Biochemist: The target is profilin, with this sequence: MSWQGYVDEQLVGTGNITAAVIIGAADGSTWATSKNWTLKGGEGAGIVALYKNPADSFAKGITAGGVKYMAIKADDRSIYGKKGATGIVVVKTTQCIIIGYYDETKQPGNAAVVCEKLGDYLIENGY

The starting minibinder is: DAKRFLVKFARELQKALESGNIEKVIRVMERYFKIAEESEEGSDEAFEEFLDVMESFMEFFFPKFTPREQRELMEVYRYLKRKRRRRR

Predicted starting complex, target first:
Amino acid sequence: MSWQGYVDEQLVGTGNITAAVIIGAADGSTWATSKNWTLKGGEGAGIVALYKNPADSFAKGITAGGVKYMAIKADDRSIYGKKGATGIVVVKTTQCIIIGYYDETKQPGNAAVVCEKLGDYLIENGY
Amino acid sequence: DAKRFLVKFARELQKALESGNIEKVIRVMERYFKIAEESEEGSDEAFEEFLDVMESFMEFFFPKFTPREQRELMEVYRYLKRKRRRRR
Repeated sequence: MSWQGYVDEQLVGTGNITAAVIIGAADGSTWATSKNWTLKGGEGAGIVALYKNPADSFAKGITAGGVKYMAIKADDRSIYGKKGATGIVVVKTTQCIIIGYYDETKQPGNAAVVCEKLGDYLIENGY
Repeated sequence: DAKRFLVKFARELQKALESGNIEKVIRVMERYFKIAEESEEGSDEAFEEFLDVMESFMEFFFPKFTPREQRELMEVYRYLKRKRRRRR
């Protein structure tokens, strides 16, 4: 399955994610992105940088799509952010970082489960 | 000040979650509610933000709790929400 296939089918296609991006863990370059939502310049690298000290996310927030989210969880694997009824789920694998955006029509916990499940699959397959 | 209070609250909730002990999560919620209630940082705006952090935490992590833990968290949440309203 292609990287775009993961975004379109395993993230957005589940009905639990509104939009998604997969970036490379080394430099934050976009590997695949859903339509009508994307990271702005520098945001991919900014997310990669948060993983140098994930706890910084609580003080700095997580910026994606031009929006700054408040951190609710931040560790070496996962960073969850929220702003009102919307939010972001960020999951780091060996080679990439999954970023799922959910709008007010979705359940944050279900969005997190979907992103974490794909993260597990990618890690198991060497990614 | 209020931002630092909420950041500490969110961090302490994460630590309590990692312990696997729901009672520790509840104690963190209650401790930070009491701090907010007793300080000048306990303005109406600060209480709304405190509740928003609690709600966000529950929304993200509710599926990971057992039915018993879910009921305990909902009881604490409802209690604290009612107590905030009595201040006004």

Structural biologist: The structures and effects we discuss are all computed, from comparisons of predicted interfaces, and none is measured.

Biochemist: What does S56A do?

Structural biologist: Predicted affinity is higher, so this mutant becomes the incumbent. In the binder's third helix, serine and alanine both lie against target I72 and K82. With the partners unchanged, I infer that a small nonpolar group suits this spot better than a hydroxyl does. Alanine also favors helix formation.

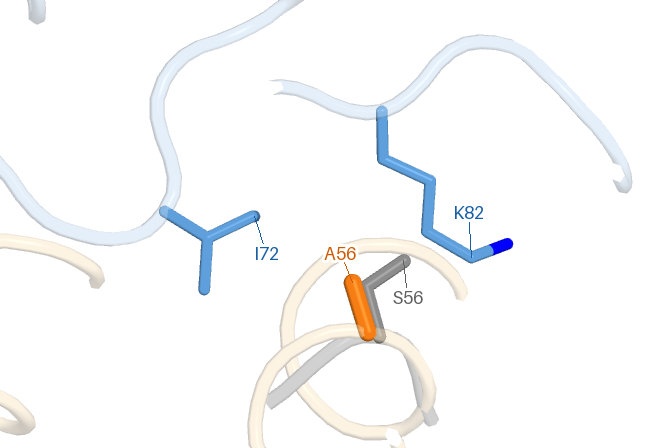
S56A beside target I72 and K82, with the old side chain in gray, the new one in orange and target residues in blue. Each close-up shows one of several predicted models, with close polar atoms joined by dashes; the text follows the consensus of the predictions, so the two can differ.

Biochemist: And A10L/F60L on top of that?

Structural biologist: The predicted effect is positive, and both swaps stay. In the first helix, A10 touched only target F58, whereas leucine also reaches I72. In the third, L60 keeps target I72, Y80 and P108, trading G81 and Y102 for K82. Binder K3 and F57 pick up target A59 and I72 respectively, while binder Q14 loses K73. Tighter hydrophobic packing around I72 is plausible, but neither swap can take the credit alone.

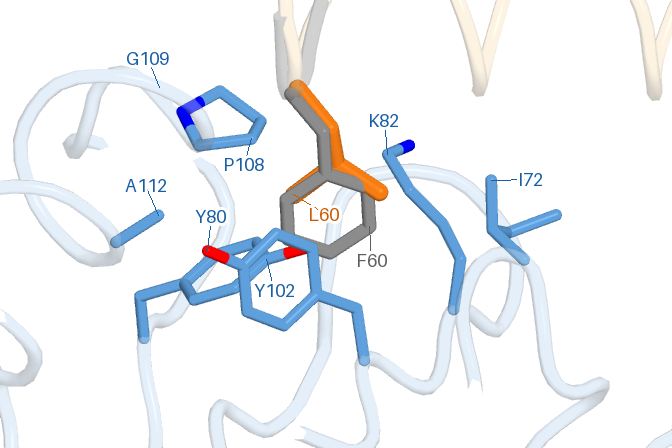
F60L among target I72, Y80, K82, Y102 and P108.

Biochemist: How does V7K/L10Y fare?

Structural biologist: Its predicted affinity is much lower, and the incumbent stays. Binder V7 and L10 both rested on target F58, with L10 also on I72. The mutant has no reliable docking position, so I can't describe new contacts. Either a charge or a bulky ring could disturb that nonpolar patch.

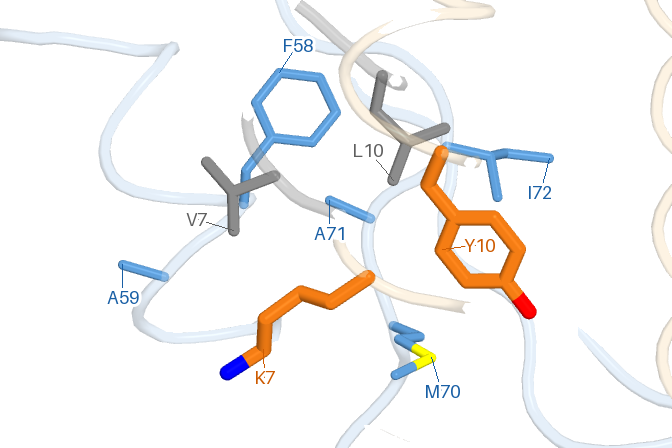
V7K/L10Y near target F58, A59, M70 and I72.

Biochemist: What about L10Y/P63T/K64Y?

Structural biologist: The predicted effect is strongly negative, so we discard it. Besides replacing L10, it changes the third helix where P63 met target G109 and K64 only grazed target Y80 and E116. No trustworthy complex emerges. The shared tyrosine at 10 is a suspect, although three simultaneous swaps leave that open.

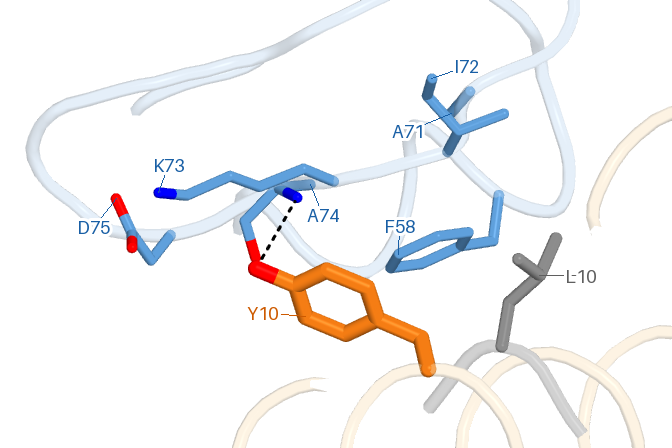
L10Y near target F58, A71, I72 and K73.

Biochemist: Then what does L10Y do by itself?

Structural biologist: Predicted affinity is far lower, and we keep leucine. Its fit against target F58 and I72 gives way to an uncertain placement of the whole binder. Tyrosine's rigid ring and hydroxyl probably suit that space poorly. This swap could account for both preceding losses, so they tell us little about the accompanying swaps.

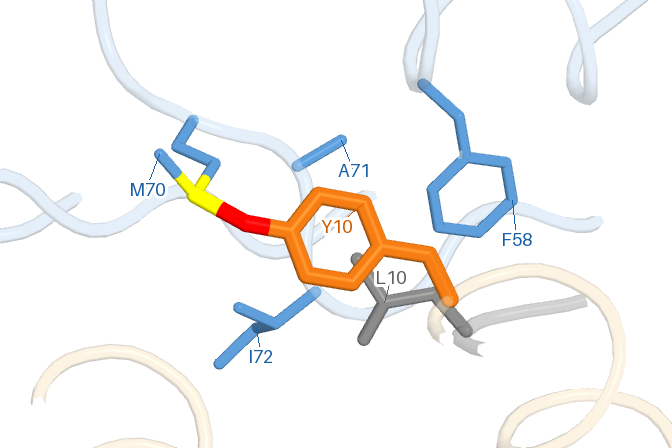
L10Y beside target F58, M70, A71 and I72.

Biochemist: What happens with K3N?

Structural biologist: Predicted affinity is essentially unchanged, and the swap isn't kept. Binder K3, early in the first helix, touched target A59 and hydrogen-bonded to its backbone, but also sat near the like-charged target K68. Asparagine makes no lasting contact. Perhaps the lost bond and the relieved repulsion cancel, or neither matters much.

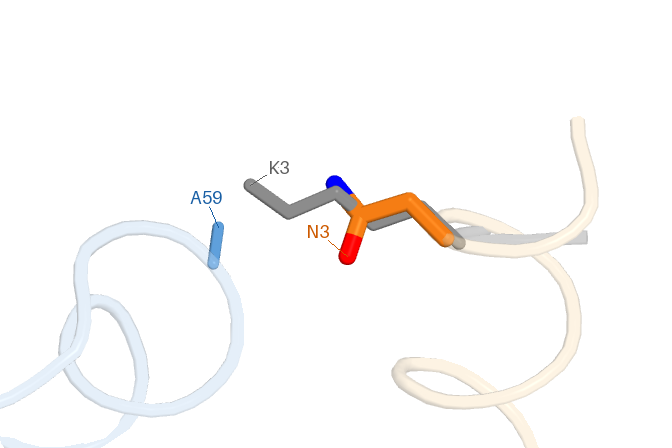
K3N near target A59.

Biochemist: And V7M/L10I/E59Q?

Structural biologist: A large negative effect is predicted, with no dependable binding arrangement, so the incumbent stands. Two swaps reshape the binder's packing on target F58 and I72. The third removes the charge of binder E59, which formed a salt bridge with target K82, rested on P108 and made a backbone hydrogen bond with G109. These sound conservative, but I can't tell which does the damage.

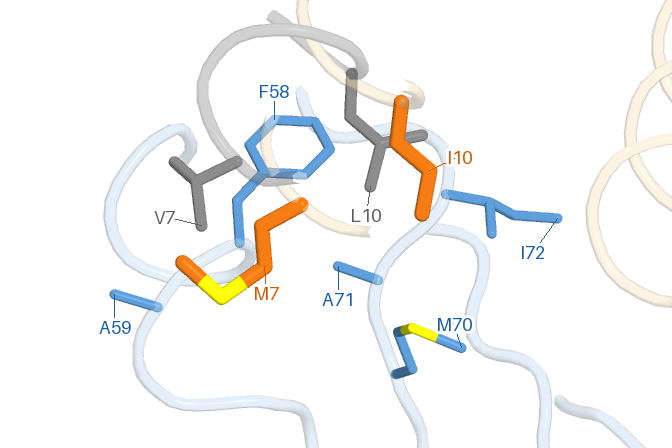
V7M/L10I near target F58, A59, M70 and I72.

Biochemist: How does R11K compare?

Structural biologist: Here predicted affinity is higher, giving us a new incumbent. Arginine in the binder's first helix lay on target F58 and hydrogen-bonded to the backbone of A55. Lysine keeps the positive charge and the F58 contact but drops the bond. That bond seems dispensable, though the contacts don't explain the gain.

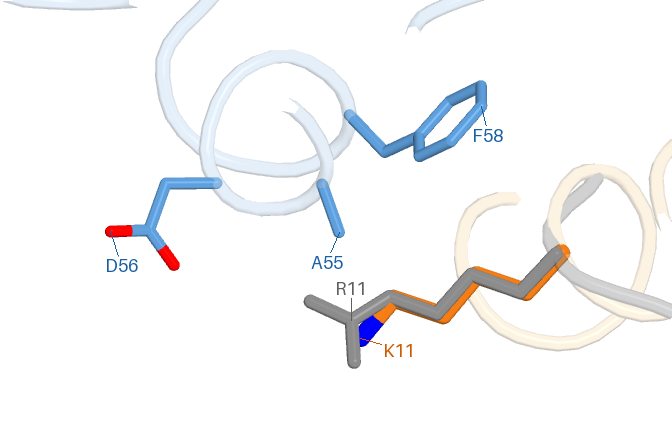
R11K beside target A55, D56 and F58.

Biochemist: What comes of L60A?

Structural biologist: The predicted effect is large and negative, so leucine remains. Binder L60 sat among target I72, Y80 and P108, and with alanine the complex can't be placed with confidence. Both phenylalanine and leucine can occupy this hydrophobic pocket, so a lone methyl group probably leaves too much of it empty.

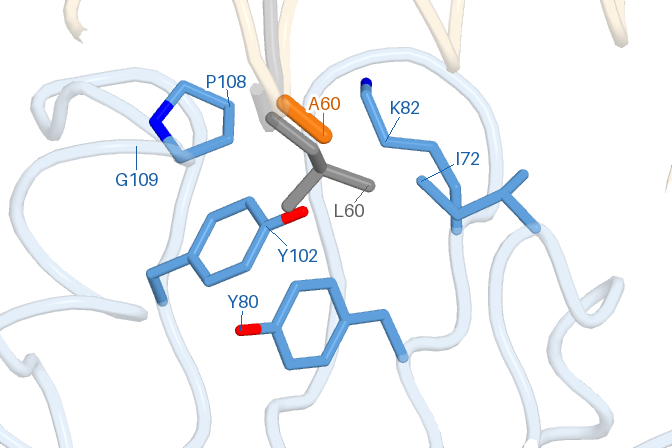
L60A among target I72, Y80, Y102 and P108.

Biochemist: And F9L?

Structural biologist: That mutant has lower predicted affinity and is set aside. Neither side chain at this first-helix position steadily touches profilin, yet binder Q14 loses target F58 and binder F57 loses target I72. F9 may support the binder's own packing, holding the contact residues in place indirectly.

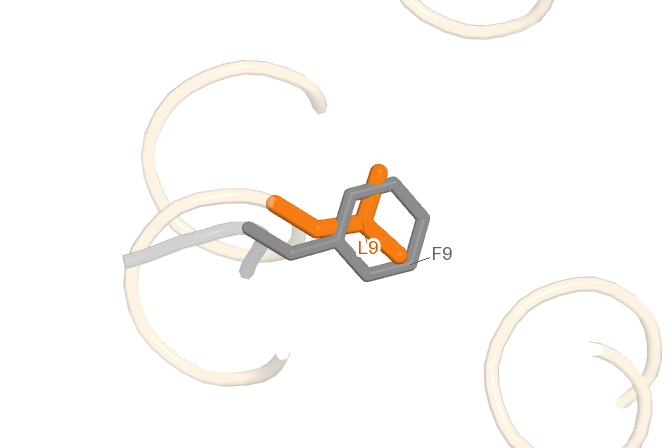
F9L, with no target residue close enough to be drawn.

Biochemist: What is the result for V53I/F61Q?

Structural biologist: Much lower predicted affinity, so neither swap stays. Both are in the third helix, where V53 leaned on target M70 and F61 covered target K73 and Y80. The mutant's position on profilin is unresolved. A polar glutamine might weaken the packing, or isoleucine might crowd M70, and this pair can't distinguish the two.

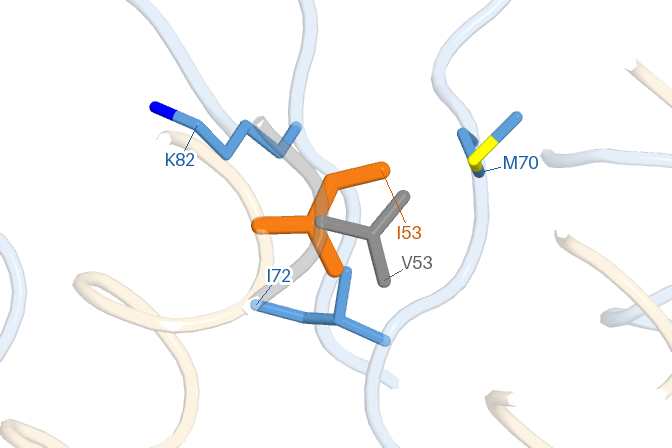
V53I near target M70, I72 and K82.

Biochemist: What about V7R?

Structural biologist: Its predicted effect is strongly negative, and valine stays. Arginine still touches target F58 and adds A59, but binder K3 loses its packing and hydrogen bond with A59, and binder Q14 loses F58. Since K3N gave up the A59 contacts at little cost, I suspect a broader problem, with the long, charged side chain unsettling the first helix on F58.

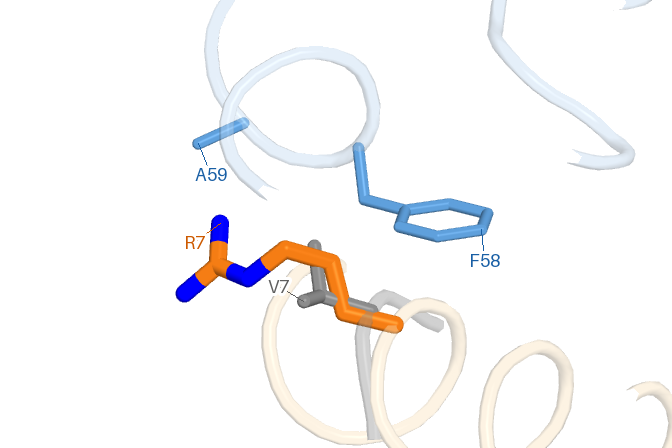
V7R beside target F58 and A59.

Biochemist: And V7G/L10F?

Structural biologist: Predicted affinity comes out far lower, leaving the incumbent in place. V7 and L10 supplied aliphatic packing on target F58, and their replacements give no credible docked structure. Glycine removes a side chain and tends to loosen helices, while phenylalanine may pose the same shape problem as tyrosine. Either could be responsible.

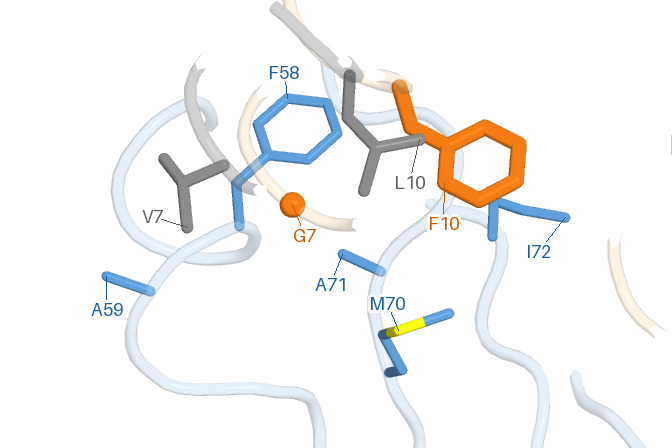
V7G/L10F near target F58, A59, M70 and I72.

Biochemist: What does D1S/Q14N give?

Structural biologist: A positive predicted effect, and both swaps carry forward. The binder's first residue has no steady target contact in either form. In the first helix, Q14 touched target F58 and A74 and hydrogen-bonded to the A74 backbone. The shorter asparagine gives up the A74 packing but keeps F58, and bonds to the backbones of both I72 and A74. That fit to the strand is the likelier explanation, though it isn't isolated.

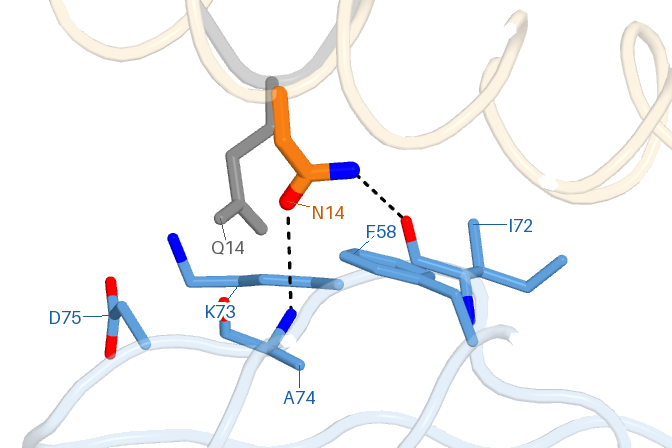
Q14N beside target F58, I72, K73 and A74.

Biochemist: How about E41D/F61L/F62A?

Structural biologist: Predicted affinity is higher, and this becomes the incumbent. Binder positions 41, in a loop, and 62, in the third helix, make no sustained target contact before or after. L61 keeps phenylalanine's partners, target K73 and Y80, so a ring isn't required there. Binder L17 now reaches target K73, and binder L60 reaches Y102. The helices may settle more snugly, but I can't assign that to one swap.

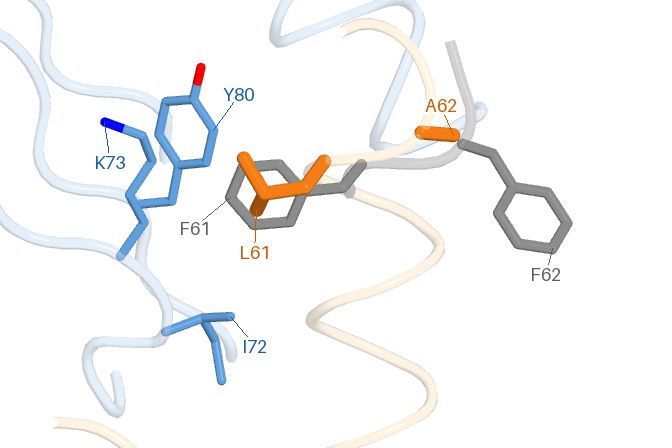
F61L/F62A near target I72, K73 and Y80.

Biochemist: And G20K?

Structural biologist: The predicted effect is neutral, so we retain glycine. Neither residue in this binder loop engages profilin steadily. Binder E18 is no longer close to the like-charged target D75, but with no accompanying gain, that repulsion may be minor.

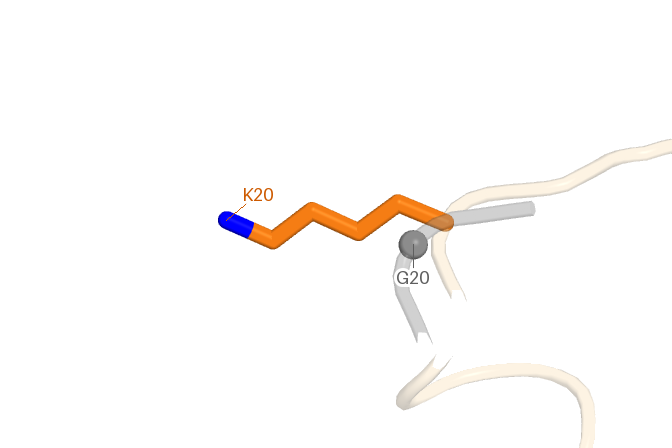
G20K, with no target residue near enough to be shown.

Biochemist: What does P63H do?

Structural biologist: The mutant's predicted affinity is higher, and it takes over as incumbent. Proline in the third helix rested on target G109 and V113. Histidine leaves G109, keeps V113 and hydrogen-bonds to target Y80. Its ring offers both a packing surface and polar nitrogens, which probably suits this mixed site. The gain comes despite binder K3 losing its bond to target A59, and binder L17 losing target K73.

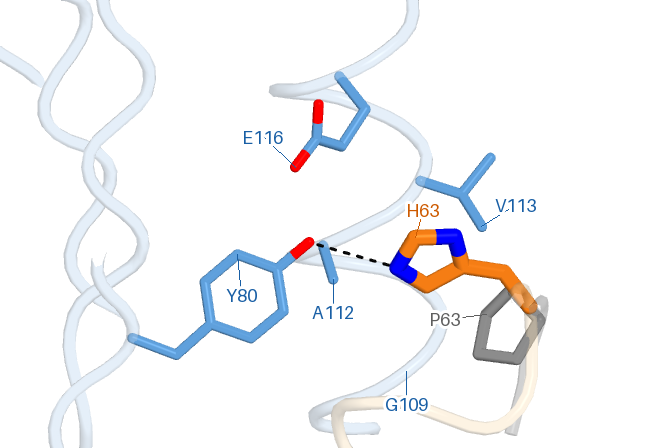
P63H near target Y80, G109, V113 and E116.

Biochemist: And E59D?

Structural biologist: Predicted affinity is about the same, and the incumbent keeps glutamate. Both binder residues touch target P108 and make a backbone-to-backbone hydrogen bond with G109. The earlier salt bridge to target K82 is already absent in the incumbent, which may be why a shorter acid makes little difference.

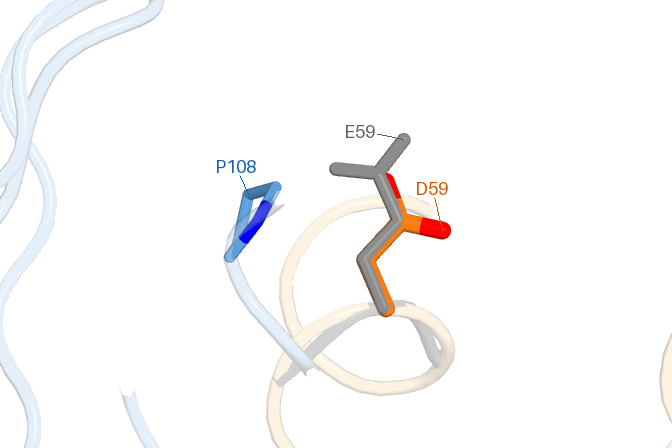
E59D beside target P108.

Biochemist: What about L10V/K11E/E59P?

Structural biologist: The predicted effect is heavily negative, with no convincing placement on profilin, and the mutant is dropped. Valine shortens binder L10, which by now spans target F58, M70 and I72. K11E reverses a charge beside F58. Proline at binder position 59 lacks a backbone NH and could distort the helix where it meets target P108 and G109. Any of these might contribute.

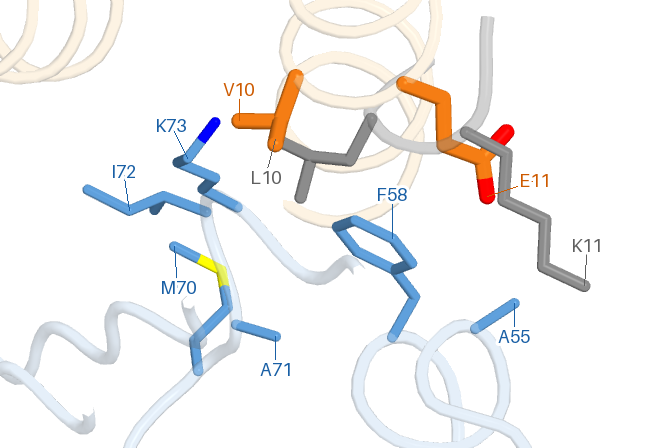
L10V/K11E near target A55, F58, M70 and I72.

Biochemist: Which design is best overall?

Structural biologist: The incumbent established by P63H, which carries D1S/A10L/R11K/Q14N/E41D/S56A/F60L/F61L/F62A/P63H. Its modelled interface is confident, and its predicted affinity is much higher than that of the starting design. Its sequence is: SAKRFLVKFLKELNKALESGNIEKVIRVMERYFKIAEESEDGSDEAFEEFLDVMEAFMELLAHKFTPREQRELMEVYRYLKRKRRRRR

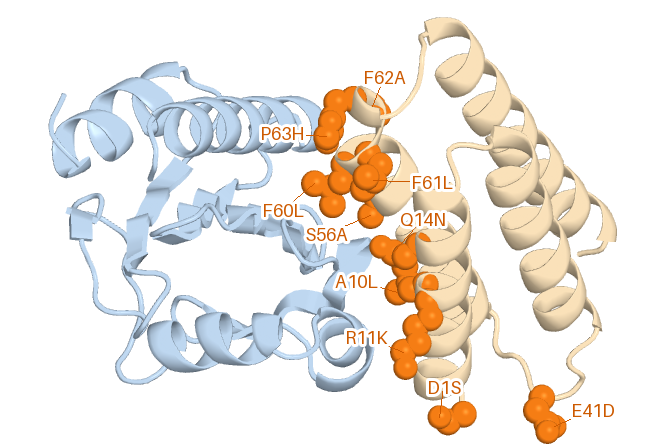
The whole final complex, with profilin in pale blue, the binder in pale orange and side chains that differ from the start as orange spheres.

Biochemist: So what does profilin want from a binder?

Structural biologist: The predictions favor two helices laying well-fitted, mostly aliphatic side chains over target F58, I72 and Y80. In the binder's first helix, that means a compact valine at 7 and leucine at 10 on F58, with lysine preferred to arginine at 11. Asparagine at 14 supplies hydrogen bonds to the target's backbone.

In the third helix, they favor alanine at 56 and a substantial hydrophobic residue such as leucine at 60, between target I72, Y80 and P108. Binder V53, F57 and L61 extend that nonpolar face. Histidine at 63 adds a hydrogen bond to target Y80, and either acid serves at 59.

The clearest things to avoid are arginine at 7, tyrosine at 10 and alanine at 60. The predictions also favor keeping binder F9, even though it makes no steady contact with profilin.